Fitting a nanobody to an IS200-like transposase domain

A tyrosine stands out from a strand of the target, a transposase IS200-like domain-containing protein from the Parcubacteria group. Around it, strands, loops and a helix form the site that a nanobody is designed to cover.

Target sequence: MYPQLKNRKKILWQKHDYSSCGFYFVTICIQNMECVFGDVKNGKMILNVYGEIVKKCWINIPRHFKHVQLDEFVVMPNHIHGIINMQRDVGNADLRSLRTNDRTKMKLPKIIHGFKSSVTRIVRQTHNDYTFAWQRSFYDHIIRNDADLQRIRKYIKNNPKNTA

Starting nanobody: QVQLQESGGGLVQAGGSLRLSCTASGRTGVLLSSGWFRQAPGKEREFVATVNKILGSTDYADSVKGRFTISRDNAKNTVYLQMNSLKPEDTAVYYCAASFGLRPRREGEFDYWGQGTQVTVSS

Predicted structure:
């Protein structure tokens, strides 16, 4: 029973350098990996009402954060995988606006926090479910080349088929 | 729930070889990386090696590079640590670990742990 407390994950994401534009693979999990978003049946993910809330909130991320594009994503019964393309803010190209380390560095965690908060709020408001809880923080990986991007896209797309 | 079970530990003479295995059971499909840590008596648990299943990339502690090889058999849900040219300082309890992330290295980035298997390297 080693990982009963996940407080270390918050510390770990704070050490990660988010200053780079590019494609980020993210994994976001439900606390204790409880299956709350639906079930996989015959290799297909069948979303329940909570899963539909998650999908809508994910798709809406670019409405709340400029210069963010969504790539492949999947909602699984107890987690989400997605690729977020973090683009440079070309609207502020002057020298003062190019303090990239501070602003870009924190953008991905703010996006994921906003997403998680929106889902939690809607679940509580529409279903009065205060037991719904995300695992703290999230897992991320900056994708370094096109070959890795294609492998990760394929993994996401095939995830329901390959889940045992 | 995921369970990890190590095997293959034991006593070996310096210069010898040993292969550790770690088999995962339960809802393992979400686990993206597997790794090994070790803890010698009176010391902190330290990173040894990792491998991820999407990219196949590996990472090693400097102290084991060139001597240890991590590999994975996805069909068996098993990760292996081949330990060659063993030294007395490799004596430790070796722990299998698994993570939802692609590039875990620090102890807190691993979500499930095995109970450990003893490796003893005699002079």
């Amino acid at each position: 029973m080693y990982p009963q407390l996940k407080n270390r994950k918050k510390i770990l994401w704070q050490k990660h350098d988010y200053s780079s534009c590019g494609f980020y693979f993210v994994t976001i999990c439900i606390q204790n990996m409880e299956c709350v978003f639906g079930d996989v049946k015959n290799g297909k993910m069948i979303l329940n009402v909570y899963g539909e809330i998650v999908k809508k909130c994910w798709i809406n991320i670019p409405r709340h954060f400029k210069h963010v594009q969504l790539d492949e994503f999947v909602v699984m019964p107890n987690h989400i995988h997605g690729i977020i393309n973090m683009q440079r803010d070309v609207g502020n190209a002057d020298l003062r606006s190019l303090r990239t380390n501070d602003r870009t560095k924190m953008k991905l965690p703010k996006i994921i926090h906003g997403f998680k908060s929106s889902v939690t709020r809607i679940v509580r408001q529409t279903h009065n479910d205060y037991t719904f809880a995300w695992q703290r923080s999230f897992y991320d990986h900056i994708i370094r080349n096109d070959a890795d991007l294609q492998r990760i896209r394929k993994y996401i797309k095939n995830n329901p088929k390959n889940t045992a | 729930q995921v369970q990890l079970q190590e095997s293959g530990g034991g006593l070996v003479q310096a210069g010898g070889s040993l292969r550790l295995s770690c088999t995962a059971s339960g809802r393992t499909g979400v686990l993206l990386s597997s790794g090994w840590f070790r803890q010698a008596p009176g010391k902190e648990r330290e990173f040894v090696a990792t491998v991820n299943k999407i990219l196949g990339s590996t990472d090693y502690a400097d102290s084991v590079k060139g001597r240890f090889t991590i590999s994975r058999d996805n069909a068996k849900n098993t990760v292996y640590l081949q330990m060659n040219s063993l030294k007395p300082e490799d004596t430790a309890v070796y722990y299998c670990a698994a993570s939802f992330g692609l590039r875990p290295r620090r102890e807190g980035e691993f979500d499930y742990w095995g109970q450990g298997t003893q490796v003893t390297v005699s002079s």

Every structure and outcome here is computed, not measured. Numbering runs sequentially along each chain, without an antibody scheme. The target's tyrosine is Y139, and the binder's CDR3 loop lies against it. Each trial mutates the working design, the best binder so far.

Trial 1 makes R27S in CDR1 and E109Q in CDR3. R27 grazes target C35, and E109 has no lasting contact. Would you call this a gain or a loss?

Result: Seemingly neither, as predicted. Neither new residue holds a contact, so these charges probably matter little. The working design stays.

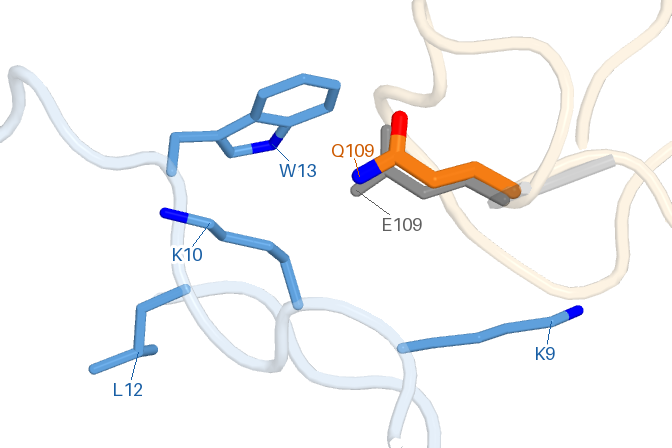
E109Q near target K9, K10, L12 and W13, with the old side chain gray, the new one orange and the target's residues blue. Each close-up shows one of several predicted models, with close polar atoms joined by dashes; the description keeps to bonds found in a majority of the models.

Trial 2 makes S99V and F110Y in CDR3, where S99 brushes target Y139 and F110 brushes target P3. Does recognition improve?

Result: No, predicted recognition worsens. V99 rests against Y139, but Y110 finds no partner and binder R103 leaves target H141, perhaps because the loop is disturbed.

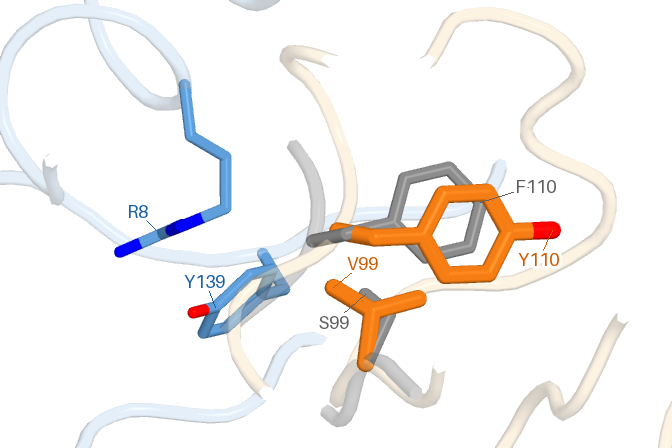
S99V and F110Y with target R8 and Y139.

Trial 3 makes L55R in CDR2 and D111G in CDR3. L55 lies against the target helix at D148, R151 and I152. D111 forms a salt bridge with target K6 and a hydrogen bond with Y139. Does binding change at all?

Result: Yes, it is predicted to weaken greatly. No reliable bound arrangement emerges, and either mutation could be responsible.

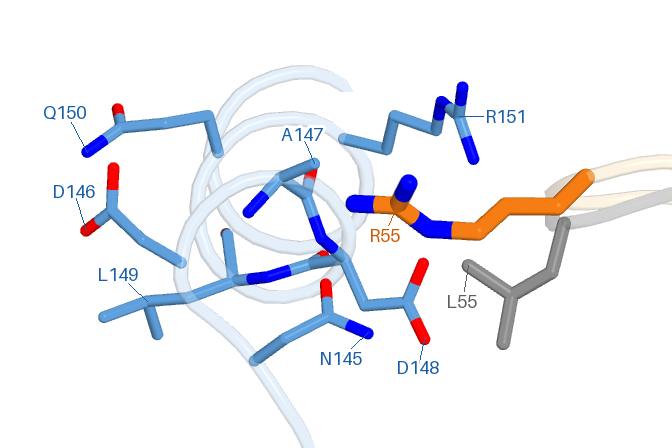
L55R laid onto the earlier pose, near target D148 and R151.

Trial 4 makes R27D and F100I. R27 skims target C35, while F100 in CDR3 nestles among target C29, M33 and Y139. Does this variant bind more tightly?

Result: No, modelled binding is weaker. D27 holds no contact, and I100 trades target M33 for T27. An aromatic ring may suit this sulfur-rich patch better, though the charge reversal could also contribute.

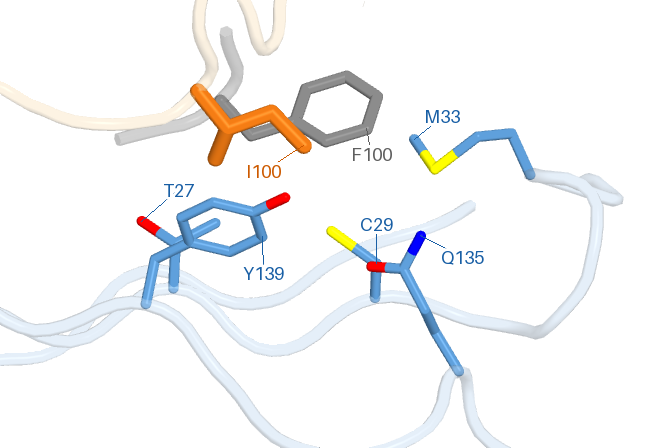
F100I among target T27, C29, M33 and Y139.

Trial 5 makes V30I and L55F. V30 in CDR1 touches target M33 and H79, and L55 meets the helix. How does the variant compare with the working design?

Result: It probably matches it in predicted binding. The pose shifts: I30 keeps only H79, F55 exchanges target R151 for H141, and binder I54 loses target F25. The added bulk seems merely to redistribute packing.

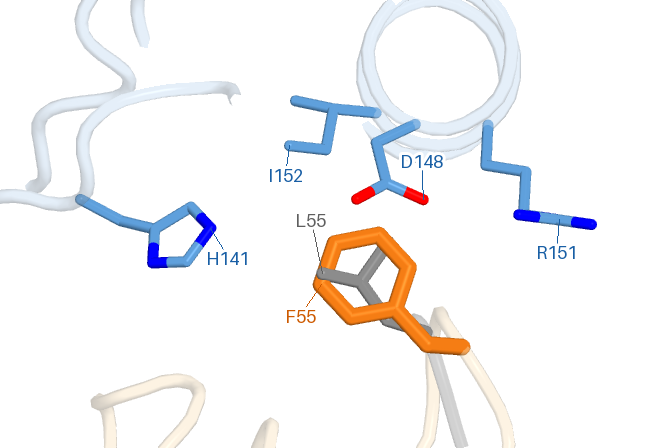
L55F with target H141, D148, R151 and I152.

Trial 6 makes R27S, at the edge of target C35, and L55V, against the helix. Is this a gain or a loss?

Result: Seemingly a large loss, with no dependable pose predicted. R27S was tolerated in trial 1, so suspicion falls on valine, which may be too short to cover the helix.

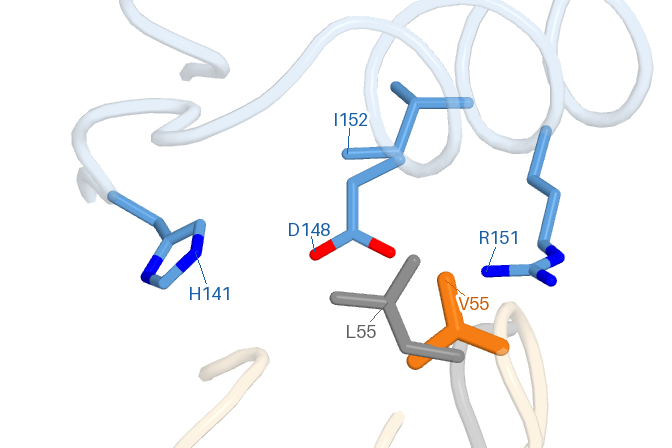
L55V with target H141, D148, R151 and I152.

Trial 7 makes G101M and E109L in CDR3. G101 just reaches target Y139, and E109 has no regular partner. Is the target recognized better?

Result: No, computed recognition is about the same. In a shifted pose, M101 leans on Y139 and L109 grazes target R8. Binder K53 gains target Y155 while binder L102 loses target F25, changes that may cancel.

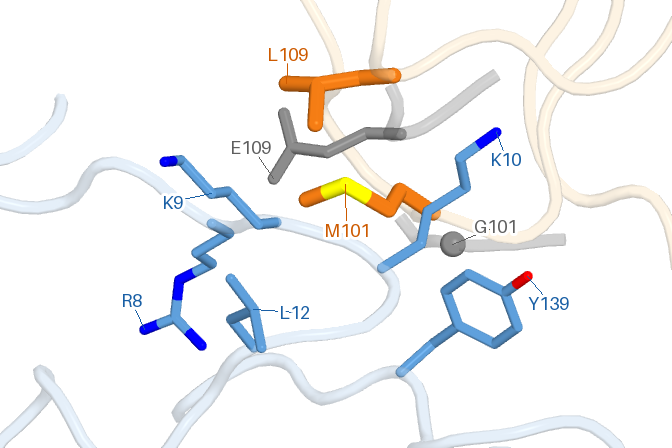
G101M and E109L with target R8, K9 and Y139.

Trial 8 makes G101R and D111N, replacing the glycine beside target Y139 and the aspartate that bonds to target Y139 and K6. Does this do anything to binding?

Result: Yes, predicted binding strengthens, and this becomes the working design. The pose shifts, R101 lies against Y139, and binder K53 meets target Y155. N111 keeps the hydrogen bond without the salt bridge. Arginine's long chain and flat, charged tip may suit the ring, but neither mutation is tested alone.

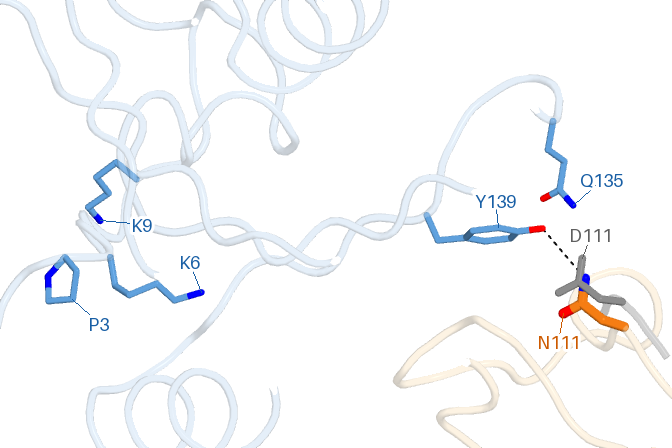
D111N with target K6, Q135 and Y139.

Trial 9 makes R103Y and Y112F in CDR3. R103 touches target H141, close to the like charge of target R144, and Y112 brushes target M33. Is binding tighter?

Result: No, it is expected to be weaker. Y103 still meets H141, while F112 has no stable contact. Any relief of repulsion is apparently outweighed, though the contacts do not show how.

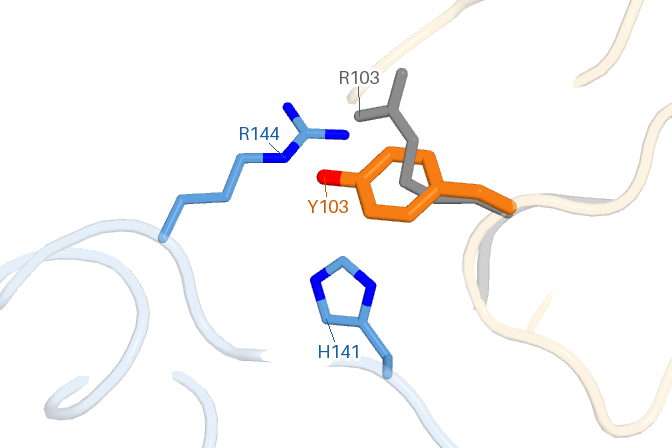
R103Y beside target H141 and R144.

Trial 10 makes G29T and L32F in CDR1. The G29 backbone hydrogen-bonds to target Y155, and L32 sits among target F25, H81 and Y155. How does this variant measure up?

Result: It is predicted to fall far below the working design, with no convincing pose. Phenylalanine may crowd the pocket, or threonine may restrict a backbone that needs glycine's freedom.

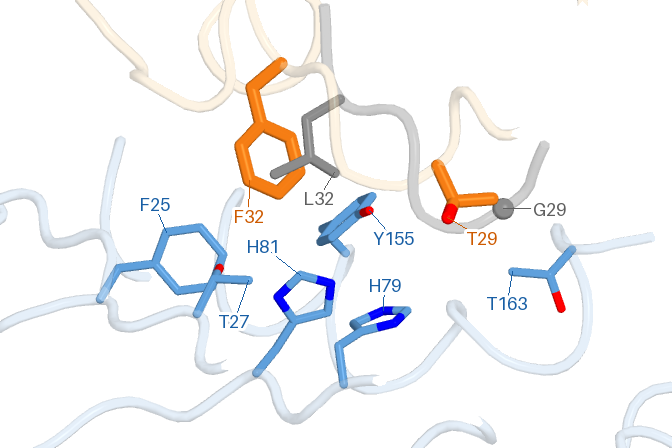
L32F and G29T with target F25, H81 and Y155.

Trial 11 makes R101V and L102Y, at CDR3 neighbours resting on target Y139 and H141 respectively. Do you expect a gain or a loss?

Result: The prediction is a wash. V101 retains Y139, and Y102 adds target F25 and I152. Binder R27 pairs with target D39, and the binder's G29 backbone bonds to target H81 and N159, but binder R103 loses H141. Extra contacts need not add up to a better design.

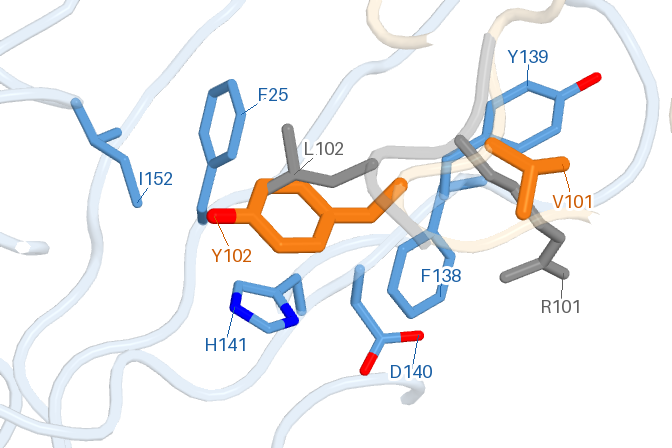
L102Y and R101V with target F25, Y139, H141 and I152.

Trial 12 makes L32R and L102Y, replacing the leucines in the target's aromatic pocket and on target H141. Does recognition improve?

Result: No, modelled recognition worsens sharply, and the pose is uncertain. Since L102Y was tolerated in trial 11, burying a charge at position 32 is the likelier cause.

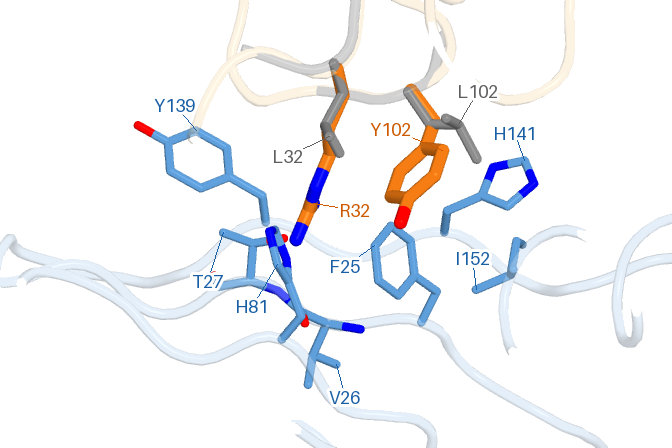
L102Y and L32R laid onto the earlier pose, with target F25, H81 and H141.

Trial 13 makes F100P and N111D. F100 contacts target C29, M33 and Y139, and N111 hydrogen-bonds to Y139. Does binding respond?

Result: Not really, the computed effect is neutral. P100 keeps only Y139, and D111 preserves the hydrogen bond. Binder L102 gains target I152 and binder R103 forms a salt bridge with target D148, possibly making up for the lost ring.

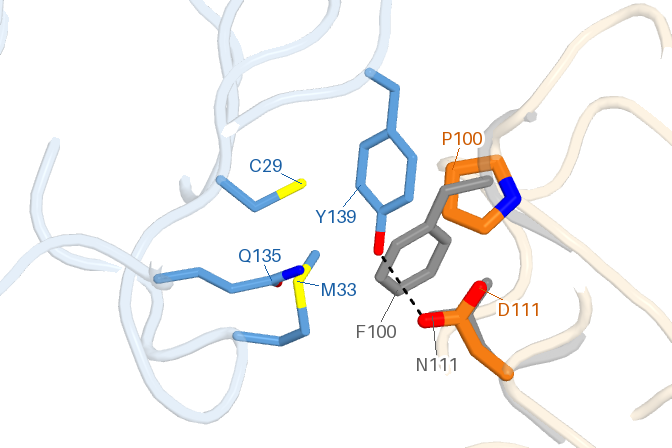
F100P and N111D with target C29, M33 and Y139.

Trial 14 makes L32Y in the aromatic pocket and I54W in CDR2, where I54 touches target F25, R151, I152 and Y155. Does the variant hold more tightly?

Result: No, predicted binding is far weaker, without a trustworthy pose. Both positions face F25 and Y155, where larger rings may not fit.

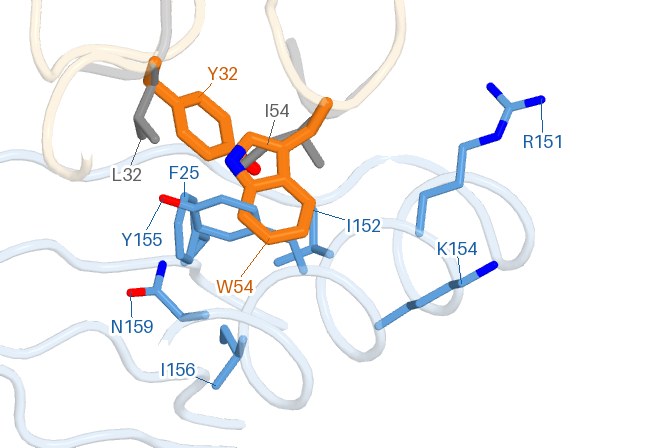
I54W and L32Y laid onto the earlier pose, with target F25, I152 and Y155.

Trial 15 makes V30H and R101Y. V30 lies against target M33 and H79, and R101 against target Y139. How does this compare with the working design?

Result: It is predicted to do far worse, and no clear pose emerges. Histidine may be too bulky or polar beside H79, or tyrosine too rigid beside Y139.

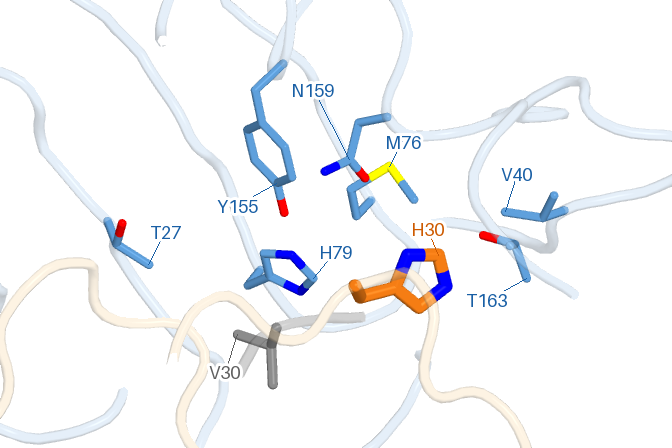
V30H near target T27, H79 and Y155.

Trial 16 makes L32I and Y112W. L32 fills the pocket at target F25, H81 and Y155, while Y112 skims target M33. Gain or loss, in your view?

Result: Seemingly a large loss in predicted binding. W112 settles on M33 and binder R27 pairs with target D39, but I32 loses H81 and binder N111 loses its bond to target Y139. Leucine's exact shape may matter, as may that hydrogen bond.

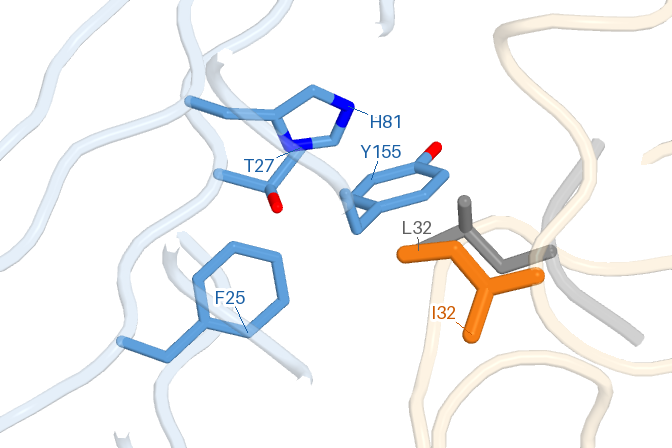
L32I with target F25, T27, H81 and Y155.

Trial 17 makes R101P and L102P, at the residues touching target Y139 and H141. Do these confer better recognition?

Result: No, predicted recognition is far worse, with no credible pose. Consecutive prolines restrict the backbone and may bend CDR3 away from the target strand.

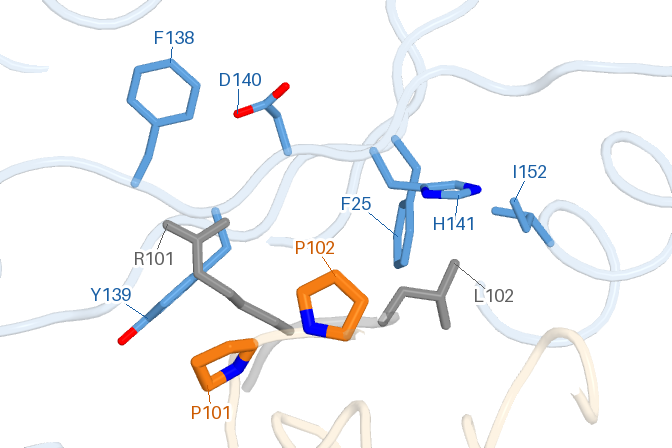
L102P and R101P with target Y139, D140 and H141.

Trial 18 makes V30A and N52D. V30 touches target M33 and H79, while N52 in CDR2 has no persistent contact. Is binding affected?

Result: Yes, it is predicted to strengthen, and this becomes the working design. A30 keeps only H79, and D52 holds no contact. Binder R101 gains a salt bridge to target D140 and a hydrogen bond to its backbone, binder Q1 meets target N32, and binder G29 loses its bond to target Y155. A smaller side chain may let the loops resettle, but the two mutations cannot be separated.

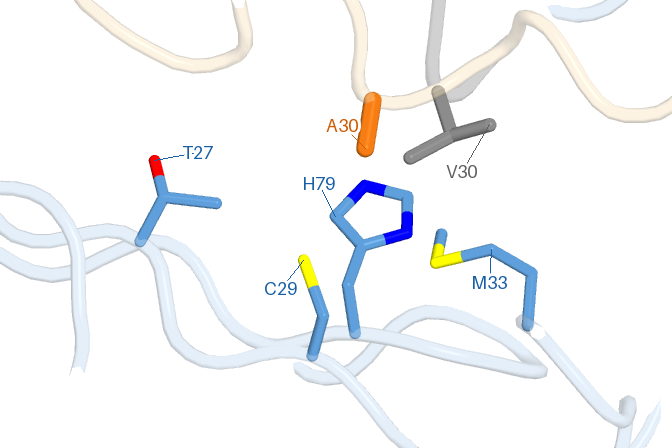
V30A with target T27, C29, M33 and H79.

The best design overall carries V30A, N52D, G101R and D111N. It is predicted to bind far better than the start, with a confidently modelled interface.

Final sequence: QVQLQESGGGLVQAGGSLRLSCTASGRTGALLSSGWFRQAPGKEREFVATVDKILGSTDYADSVKGRFTISRDNAKNTVYLQMNSLKPEDTAVYYCAASFRLRPRREGEFNYWGQGTQVTVSS

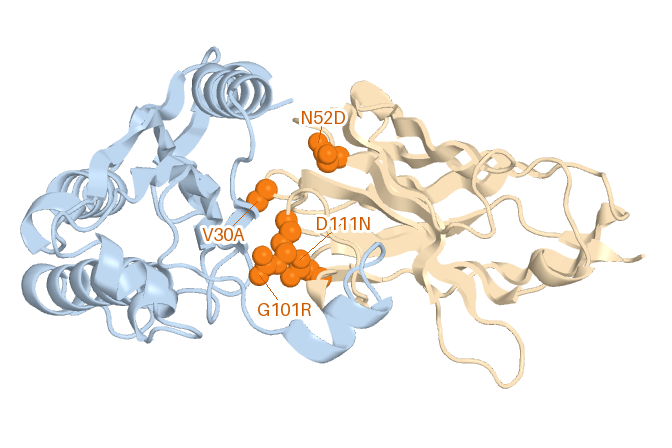
The final complex, with the target pale blue, the binder pale orange and the changed side chains as orange spheres.

The predictions favor a binder with closely fitted aliphatic side chains: L32 among target F25, H81 and Y155, and I54 and L55 along the helix. Every variant replacing L32 fares far worse, although each carries a second mutation. Position 55 appears to accept phenylalanine, whereas variants with valine or arginine there fall sharply. Beside target H79, position 30 seems best kept nonpolar, and alanine is enough.

In CDR3, the favored arrangement surrounds target Y139 with packing from F100 and R101 and a hydrogen bond from asparagine or aspartate at 111. R101 also reaches target D140, while binder L102 and R103 cover target H141 and R103 pairs with target D148. This loop tolerates some substitution. The predictions discourage consecutive prolines within it, glycine at 111, and bulk or charge in the aromatic pocket, with the caution that each lesson comes from paired mutations.